Engineer: What surface of the target does this antibody Fv cover?

Analyst: Mostly a helix near the C-terminus of a DUF1801 domain-containing protein from Bacteroidota, with glutamates along one stretch and less polar side chains beyond. Histidine-bearing loops lie nearby. Every structure and binding change here is computed, and none is measured.

Engineer: These are the sequences, numbered sequentially along each chain.

Target: MNEALTGFYFQKTEPQQSCLLALRDIILNCHNSIEETLNYGMPLFTYKGKRLCYLWVDKKTQWPYILIVDGDKISHHALQTGNRARMKILPVDPNTDIQIEIIEEIMELAVSYKK

Starting Fv: VH: DVQLQESGPSLVKPSQTLSLTCSVTGDDFESKIWSWIRKFPGNRLEYMGYVAVSGRARYNPSLKSRISITRDTSKNQYYLDLNSVTTEDTATYYCANYDLTYWGQGTLVTVSA VL: DIVLTQSPATLSVTPGNSVSLSCRASQSISDGLHWYQQKSHESPRLLIKAASTRMSGIPSRFSGSGSGTDFTLSINSVETEDFGMYFCQQDYYSPFTFGGGTKLEIK

Backbone model:
Amino acid sequence: MNEALTGFYFQKTEPQQSCLLALRDIILNCHNSIEETLNYGMPLFTYKGKRLCYLWVDKKTQWPYILIVDGDKISHHALQTGNRARMKILPVDPNTDIQIEIIEEIMELAVSYKK
Amino acid sequence: DVQLQESGPSLVKPSQTLSLTCSVTGDDFESKIWSWIRKFPGNRLEYMGYVAVSGRARYNPSLKSRISITRDTSKNQYYLDLNSVTTEDTATYYCANYDLTYWGQGTLVTVSA
Amino acid sequence: DIVLTQSPATLSVTPGNSVSLSCRASQSISDGLHWYQQKSHESPRLLIKAASTRMSGIPSRFSGSGSGTDFTLSINSVETEDFGMYFCQQDYYSPFTFGGGTKLEIK
Repeated sequence: MNEALTGFYFQKTEPQQSCLLALRDIILNCHNSIEETLNYGMPLFTYKGKRLCYLWVDKKTQWPYILIVDGDKISHHALQTGNRARMKILPVDPNTDIQIEIIEEIMELAVSYKK
Repeated sequence: DVQLQESGPSLVKPSQTLSLTCSVTGDDFESKIWSWIRKFPGNRLEYMGYVAVSGRARYNPSLKSRISITRDTSKNQYYLDLNSVTTEDTATYYCANYDLTYWGQGTLVTVSA
Repeated sequence: DIVLTQSPATLSVTPGNSVSLSCRASQSISDGLHWYQQKSHESPRLLIKAASTRMSGIPSRFSGSGSGTDFTLSINSVETEDFGMYFCQQDYYSPFTFGGGTKLEIK
């Protein structure tokens, strides 16, 4: 983890910090070719150089969320569109157990649409 | 351009394992999700499950104790194993991509004593 | 599991007439509903994706509409090659499910 990414994750307070770090690990473990960088102040995850998703925190709810770049291509009940034209979000309650299987399903779909 | 082809036995005895192979050409096999679907007599379709880009499989809960879907990226093949079959597993089995836009031709598997 | 109920089970039509096929979901699936045609001894063919998006190569006489729970496949001026089975399928919830099908047959 580079210095800029360390700054993002470890400046968060609990329970956000532990949740974001767990989400990071789940996303990176979905495929060996997933890489992490910082873009626009957010962790960005790529598959073979193509953007998959970002991690961020919703200012109103204070919940972490995964922002799926190709959200418009994915049909899944856990994804929310809101006012976005293409991207969708997967909100994550930092005070409950992470639903790993749902995250894995969505990330596997996101990877499959990259070509 | 994408082609899928099922292969395997057409007759399986009850209590045995039904094993099928799907061979894929014309796509980047490793970077896609690959599915198995079956159609029972009487035109009922059932989505059985898929193998994901990571190699992890996801299964219809109705089958999860009996089903295994695996892949071999070096051969551009993925596989279905369905354990402990009964006559109720008699169906036409299809392989397909995740979006169900490309289908194999289908193979009829009969489970009979 | 999401139950998709297709009606009618059989639809007899004279070529040149128009028809509508219904698919109703047991709960909202947004636009996660897809339509397939399957002719005798053939594999299913995707006609309409995401309720209303016609696939490349599908004749313009096919159209889809609806969202949430009620979906319709319309065939304007049925041609002889259109006879066969039609299925709806949802991918909004796991496991994916199919409707029971509508048989479109010549009157």

Each variant builds on the parent, the best design so far. The first pairs VH Asp28Thr, at a CDR-H1 position without steady contacts, with VL Tyr93Phe in CDR-L3, where tyrosine rests against target His77. Should they go into the affinity-maturation round?

Analyst: They are optional; predicted binding seems unaffected, so the parent stays. Thr28 finds no partner, Phe93 still meets His77, and VH Arg58 adds packing against target Glu108.

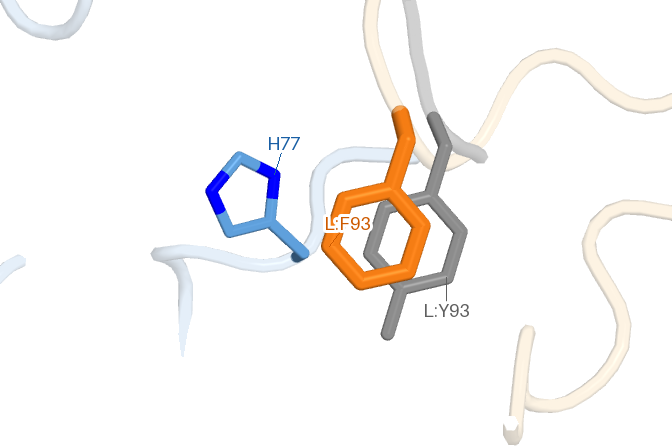
VL Tyr93Phe beside target His77, with the old side chain gray, the new one orange and target residues blue. In every panel, a dashed line is a polar contact in that particular model; the discussion ignores those that don't recur across predictions.

Engineer: VH Val53, in CDR-H2, nestles against target His31, Val111 and Ser112. How would you rate Val53Pro for affinity?

Analyst: Strongly negative, most likely. The model finds no reliable binding arrangement. Proline may distort the loop as well as removing valine's fit.

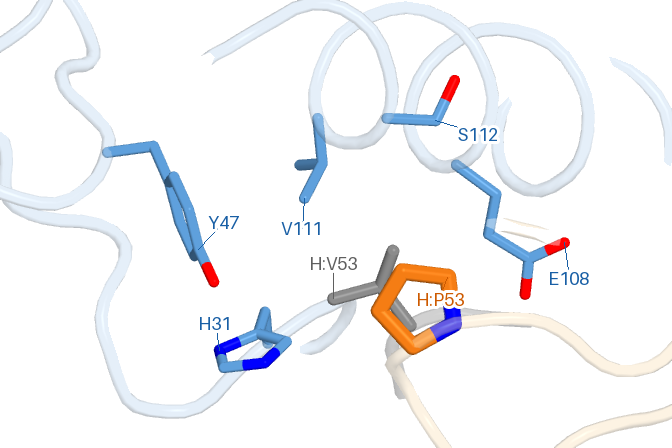
VH Val53Pro with target His31, Tyr47, Glu108, Val111 and Ser112.

Engineer: VH Tyr50, also in CDR-H2, only grazes target Glu105 and Glu108. Does Tyr50Ile strengthen or weaken the complex?

Analyst: It is predicted to weaken it greatly, leaving the docking uncertain. Such light contacts don't explain that, though a purely hydrophobic side chain may sit poorly beside glutamates.

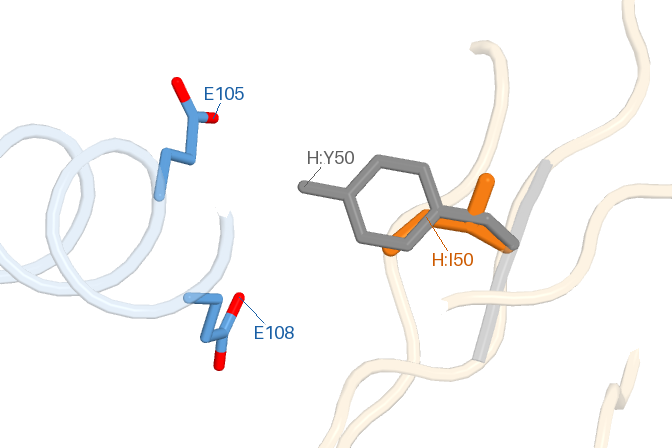
VH Tyr50Ile laid onto the parent's pose, with target Glu105 and Glu108.

Engineer: VH Thr101 in CDR-H3 has no steady contact, while VL Asp91 in CDR-L3 hydrogen-bonds to target Ser75. Do Thr101Glu and Asp91Asn together weaken binding?

Analyst: No, they strengthen predicted binding, and this variant becomes the parent. VH Glu101 has no steady contact either, and Asn91 keeps the Ser75 bond. The contacts don't explain the gain, and neither substitution can be credited alone.

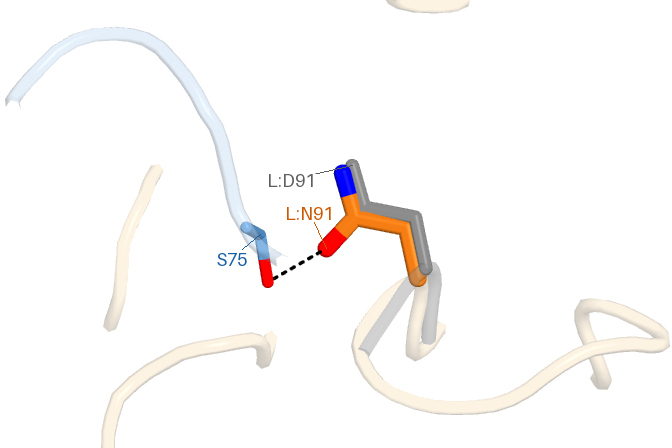
VL Asp91Asn with target Ser75.

Engineer: In this parent, VH Tyr50 just brushes target Glu105. Should Tyr50Asn go into the round?

Analyst: It is optional; modelled binding looks unchanged, so tyrosine stays. Asn50 makes no lasting contact, suggesting the ring is dispensable when a polar group replaces it.

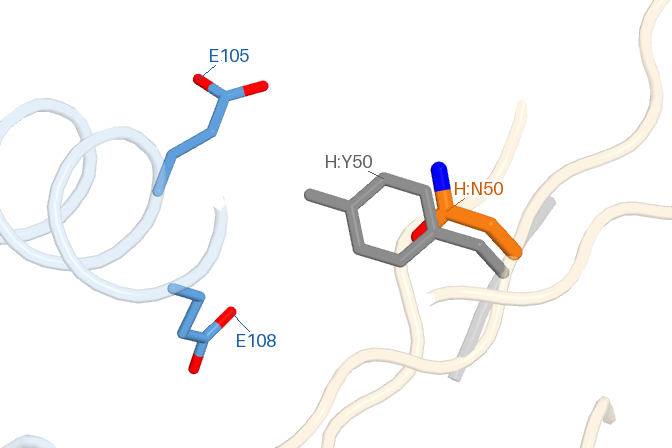
VH Tyr50Asn with target Glu105 and Glu108.

Engineer: VL Tyr93 still lies against target His77. Is Tyr93Ser positive, negative or null for affinity?

Analyst: Null, by the prediction. Serine also touches His77, so that contact apparently needs no aromatic ring.

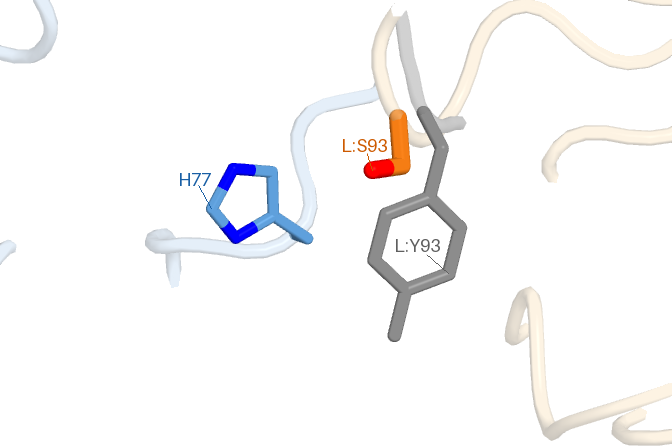
VL Tyr93Ser with target His77.

Engineer: What does VH Tyr50Phe do to the complex, given tyrosine's faint contact with target Glu105?

Analyst: It weakens the modelled complex. Phe50 has no steady target contact. With asparagine tolerated and both isoleucine and phenylalanine disfavored, this position probably needs a polar group.

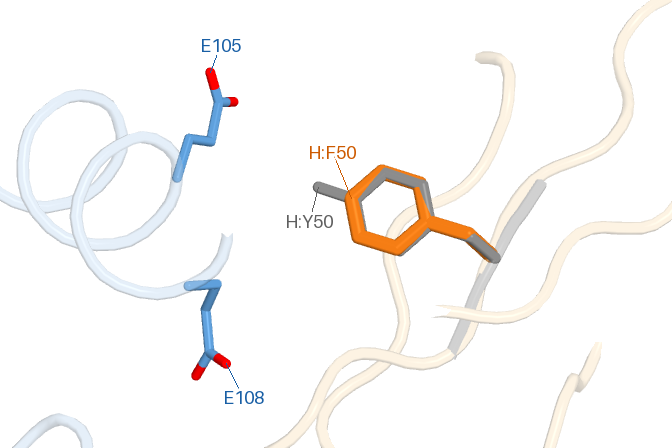
VH Tyr50Phe with target Glu105 and Glu108.

Engineer: VH Ser54, in CDR-H2, now only skims target Cys30 and Glu108. Does Ser54Asn weaken binding?

Analyst: No, binding is predicted to strengthen, making this the new parent. Asn54 hydrogen-bonds to the Cys30 backbone and to Glu108, and also packs against that glutamate. Its longer amide seems able to bridge the two.

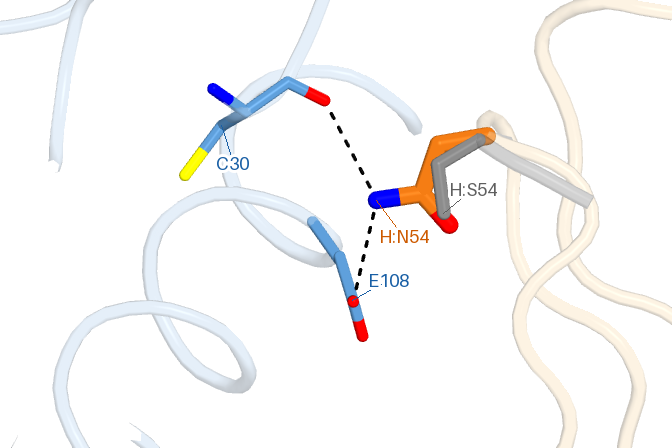
VH Ser54Asn with target Cys30 and Glu108.

Engineer: VL Gly32, in CDR-L1, makes glancing contact with target Ser75. Should Gly32Asp go into the round?

Analyst: No; it seems to undermine predicted binding. Asp32 packs against Ser75 and hydrogen-bonds to it, but VL Asn91 loses its own bond there, and VH Asn54 loses its packing with target Glu108. The added side chain may displace a better arrangement.

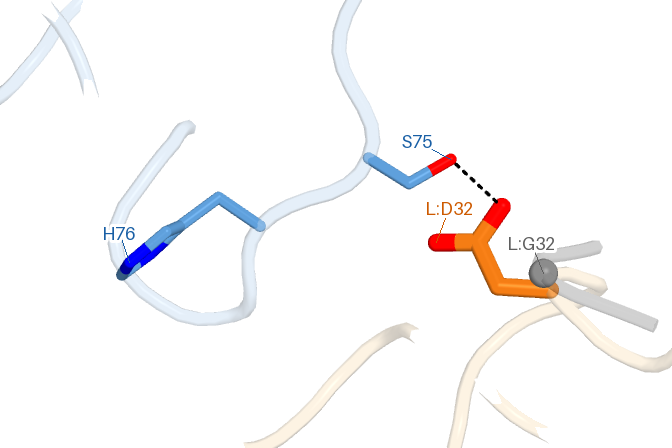
VL Gly32Asp with target Ser75 and His76.

Engineer: VH Ala52, in CDR-H2, sits against target Glu108. How do you rate Ala52Ser for affinity?

Analyst: Positive, most likely, and it joins the parent. Ser52 hydrogen-bonds to Glu108, while VH Ser31 picks up packing with target Tyr47, and VH Val53 with target His31. A hydroxyl plausibly satisfies the carboxylate while adding little bulk.

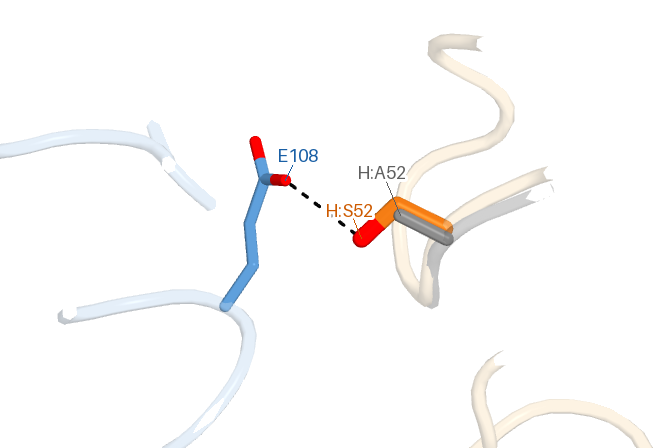
VH Ala52Ser with target Glu108.

Engineer: VH Ile33, in CDR-H1, leans on target Leu109 and Ser112. Does Ile33Gln strengthen or weaken the complex?

Analyst: It weakens it sharply in the prediction, and no trustworthy pose emerges. A flexible polar side chain is probably a poor substitute for isoleucine's compact hydrophobic fit against leucine.

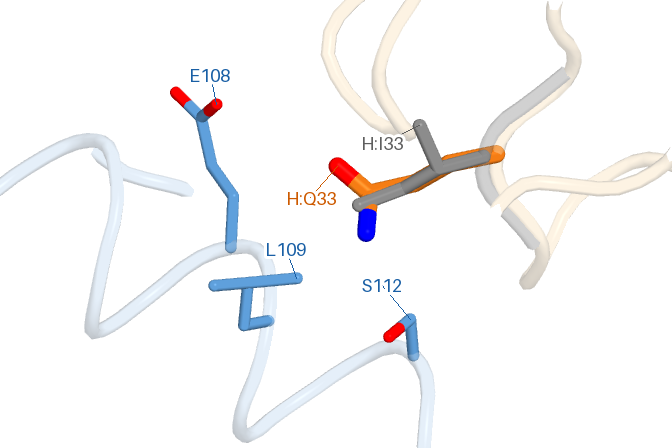
VH Ile33Gln laid onto the parent's pose, with target Glu108, Leu109 and Ser112.

Engineer: VH Asn54 hydrogen-bonds to target Glu108 and the Cys30 backbone. Does Asn54Tyr weaken binding?

Analyst: Yes, predicted binding falls steeply. Tyr54 presses against target Cys30, His31 and Glu108 but makes neither hydrogen bond, and VH Val53 loses His31. Extra surface apparently cannot replace the polar bridge.

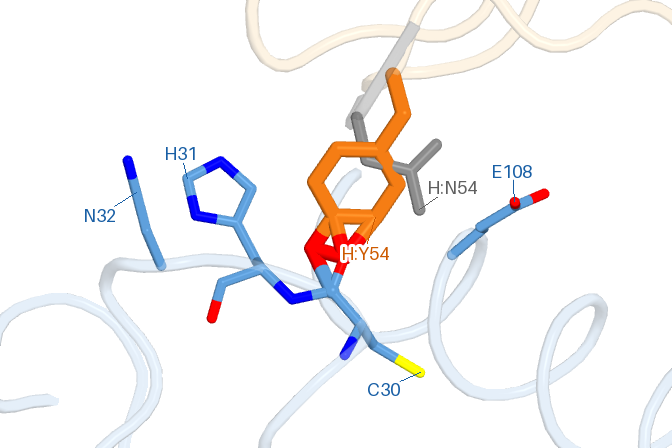
VH Asn54Tyr with target Cys30, His31, Asn32 and Glu108.

Engineer: VL Gly32 still hardly reaches target Ser75. Does Gly32Val belong in the round?

Analyst: No; it is expected to reduce binding. Val32 contacts Ser75, and VH Ser52 and Asn54 gain some packing. However, VL Asn91 loses its Ser75 bond and VL Tyr92 its backbone bond to target His77. As with aspartate, a side chain here seems to crowd CDR-L3.

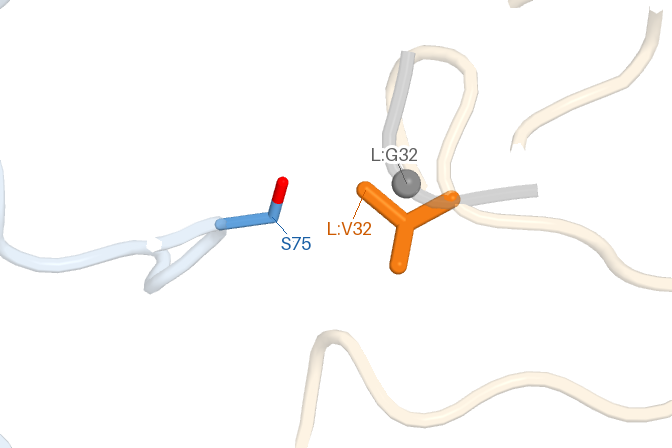
VL Gly32Val with target Ser75.

Engineer: How would you rate VL Tyr93Arg, which replaces the ring lying against target His77?

Analyst: Most likely null for affinity, so the parent stands. Arg93 keeps the His77 contact, though VH Ser31 loses target Tyr47. Position 93 seems indifferent to quite varied chemistry.

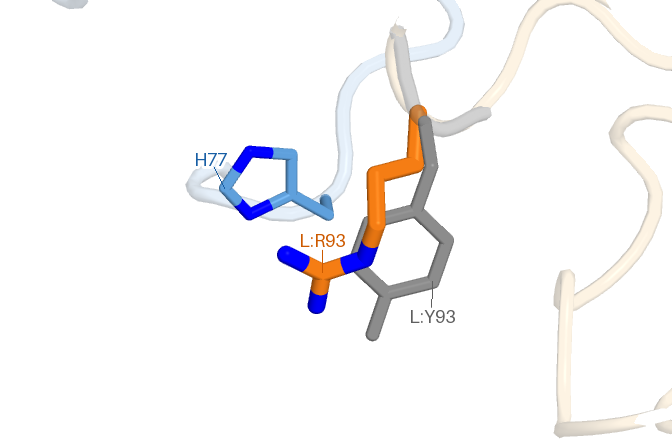
VL Tyr93Arg with target His77.

Engineer: VH Ser52 hydrogen-bonds to target Glu108. Does Ser52Trp strengthen or weaken the complex?

Analyst: It is computed to weaken it severely. Trp52 touches target Cys30, His31, Glu108 and Val111 and bonds to the Glu108 backbone, and other VH residues gain contacts too. But VH Val53 loses Glu108 and Val111, and VH Ser31 loses target Tyr47. The indole probably intrudes on valine's space.

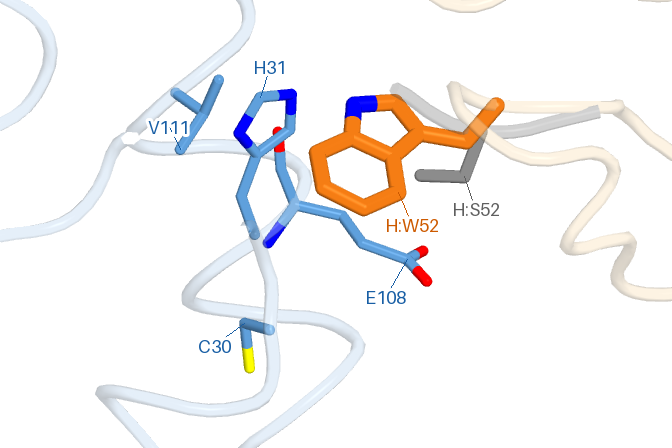
VH Ser52Trp with target Cys30, His31, Glu108 and Val111.

Engineer: VH Ile33 remains against target Leu109 and Ser112. Does Ile33Tyr weaken binding?

Analyst: Yes, by a wide margin in the prediction. The pose shifts, and Tyr33 lands against target His31, Glu104 and Glu108, hydrogen-bonding with both glutamate residues. VH Ser31 and Tyr50 form new bonds, but VH Ser52 loses its bond to Glu108. Like glutamine, tyrosine seems unable to reproduce isoleucine's snug fit.

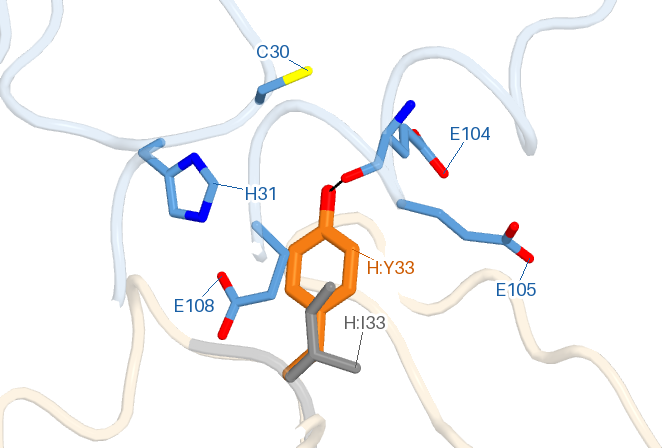
VH Ile33Tyr with the parent laid onto the new pose, showing target Cys30, His31, Glu104, Glu105 and Glu108.

Engineer: Which design comes out best?

Analyst: The one carrying VH Ala52Ser, Ser54Asn and Thr101Glu with VL Asp91Asn. It is predicted to bind far better than the starting Fv, with a confidently modelled interface.

Final Fv: VH: DVQLQESGPSLVKPSQTLSLTCSVTGDDFESKIWSWIRKFPGNRLEYMGYVSVNGRARYNPSLKSRISITRDTSKNQYYLDLNSVTTEDTATYYCANYDLEYWGQGTLVTVSA VL: DIVLTQSPATLSVTPGNSVSLSCRASQSISDGLHWYQQKSHESPRLLIKAASTRMSGIPSRFSGSGSGTDFTLSINSVETEDFGMYFCQQNYYSPFTFGGGTKLEIK

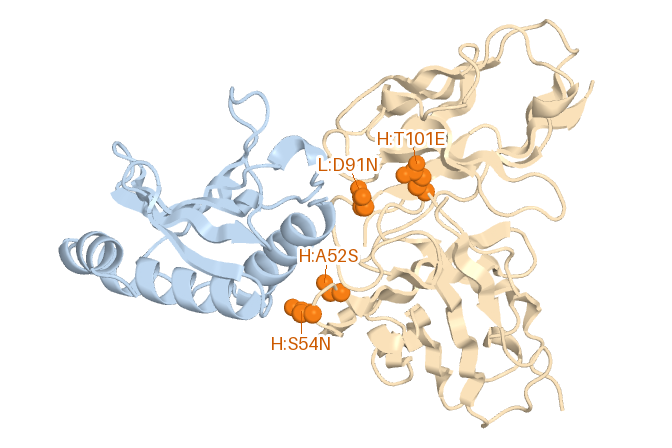
The final complex, with the target pale blue, the binder pale orange and side chains that differ from the start as orange spheres.

Engineer: What does this target want from a binder?

Analyst: The predictions favor compact hydrophobic side chains at VH 33 and 53: isoleucine against target Leu109 and Ser112, and valine against target His31, Val111 and Ser112. Around target Glu108 they favor small hydrogen-bond donors, serine at VH 52 and asparagine at VH 54. VH 50 seems to need a polar group.

Other contacts are modelled but untested by substitution. VH Arg56 and Arg58 form salt bridges with target Glu104 and Glu108, and Arg58 also with target Glu101. VH Tyr98 covers target Leu109, VH Asp99 bonds to target Tyr113, and VL Tyr92 holds target His76 and His77.

At the target's Ser75 loop, the predictions favor preserving the bond from VL Asn91 and leaving VL 32 as glycine, while VL 93 is permissive. They argue against proline at VH 53, glutamine at VH 33, and large aromatics at VH 33, 52 or 54, where added contacts come at the expense of the existing fit.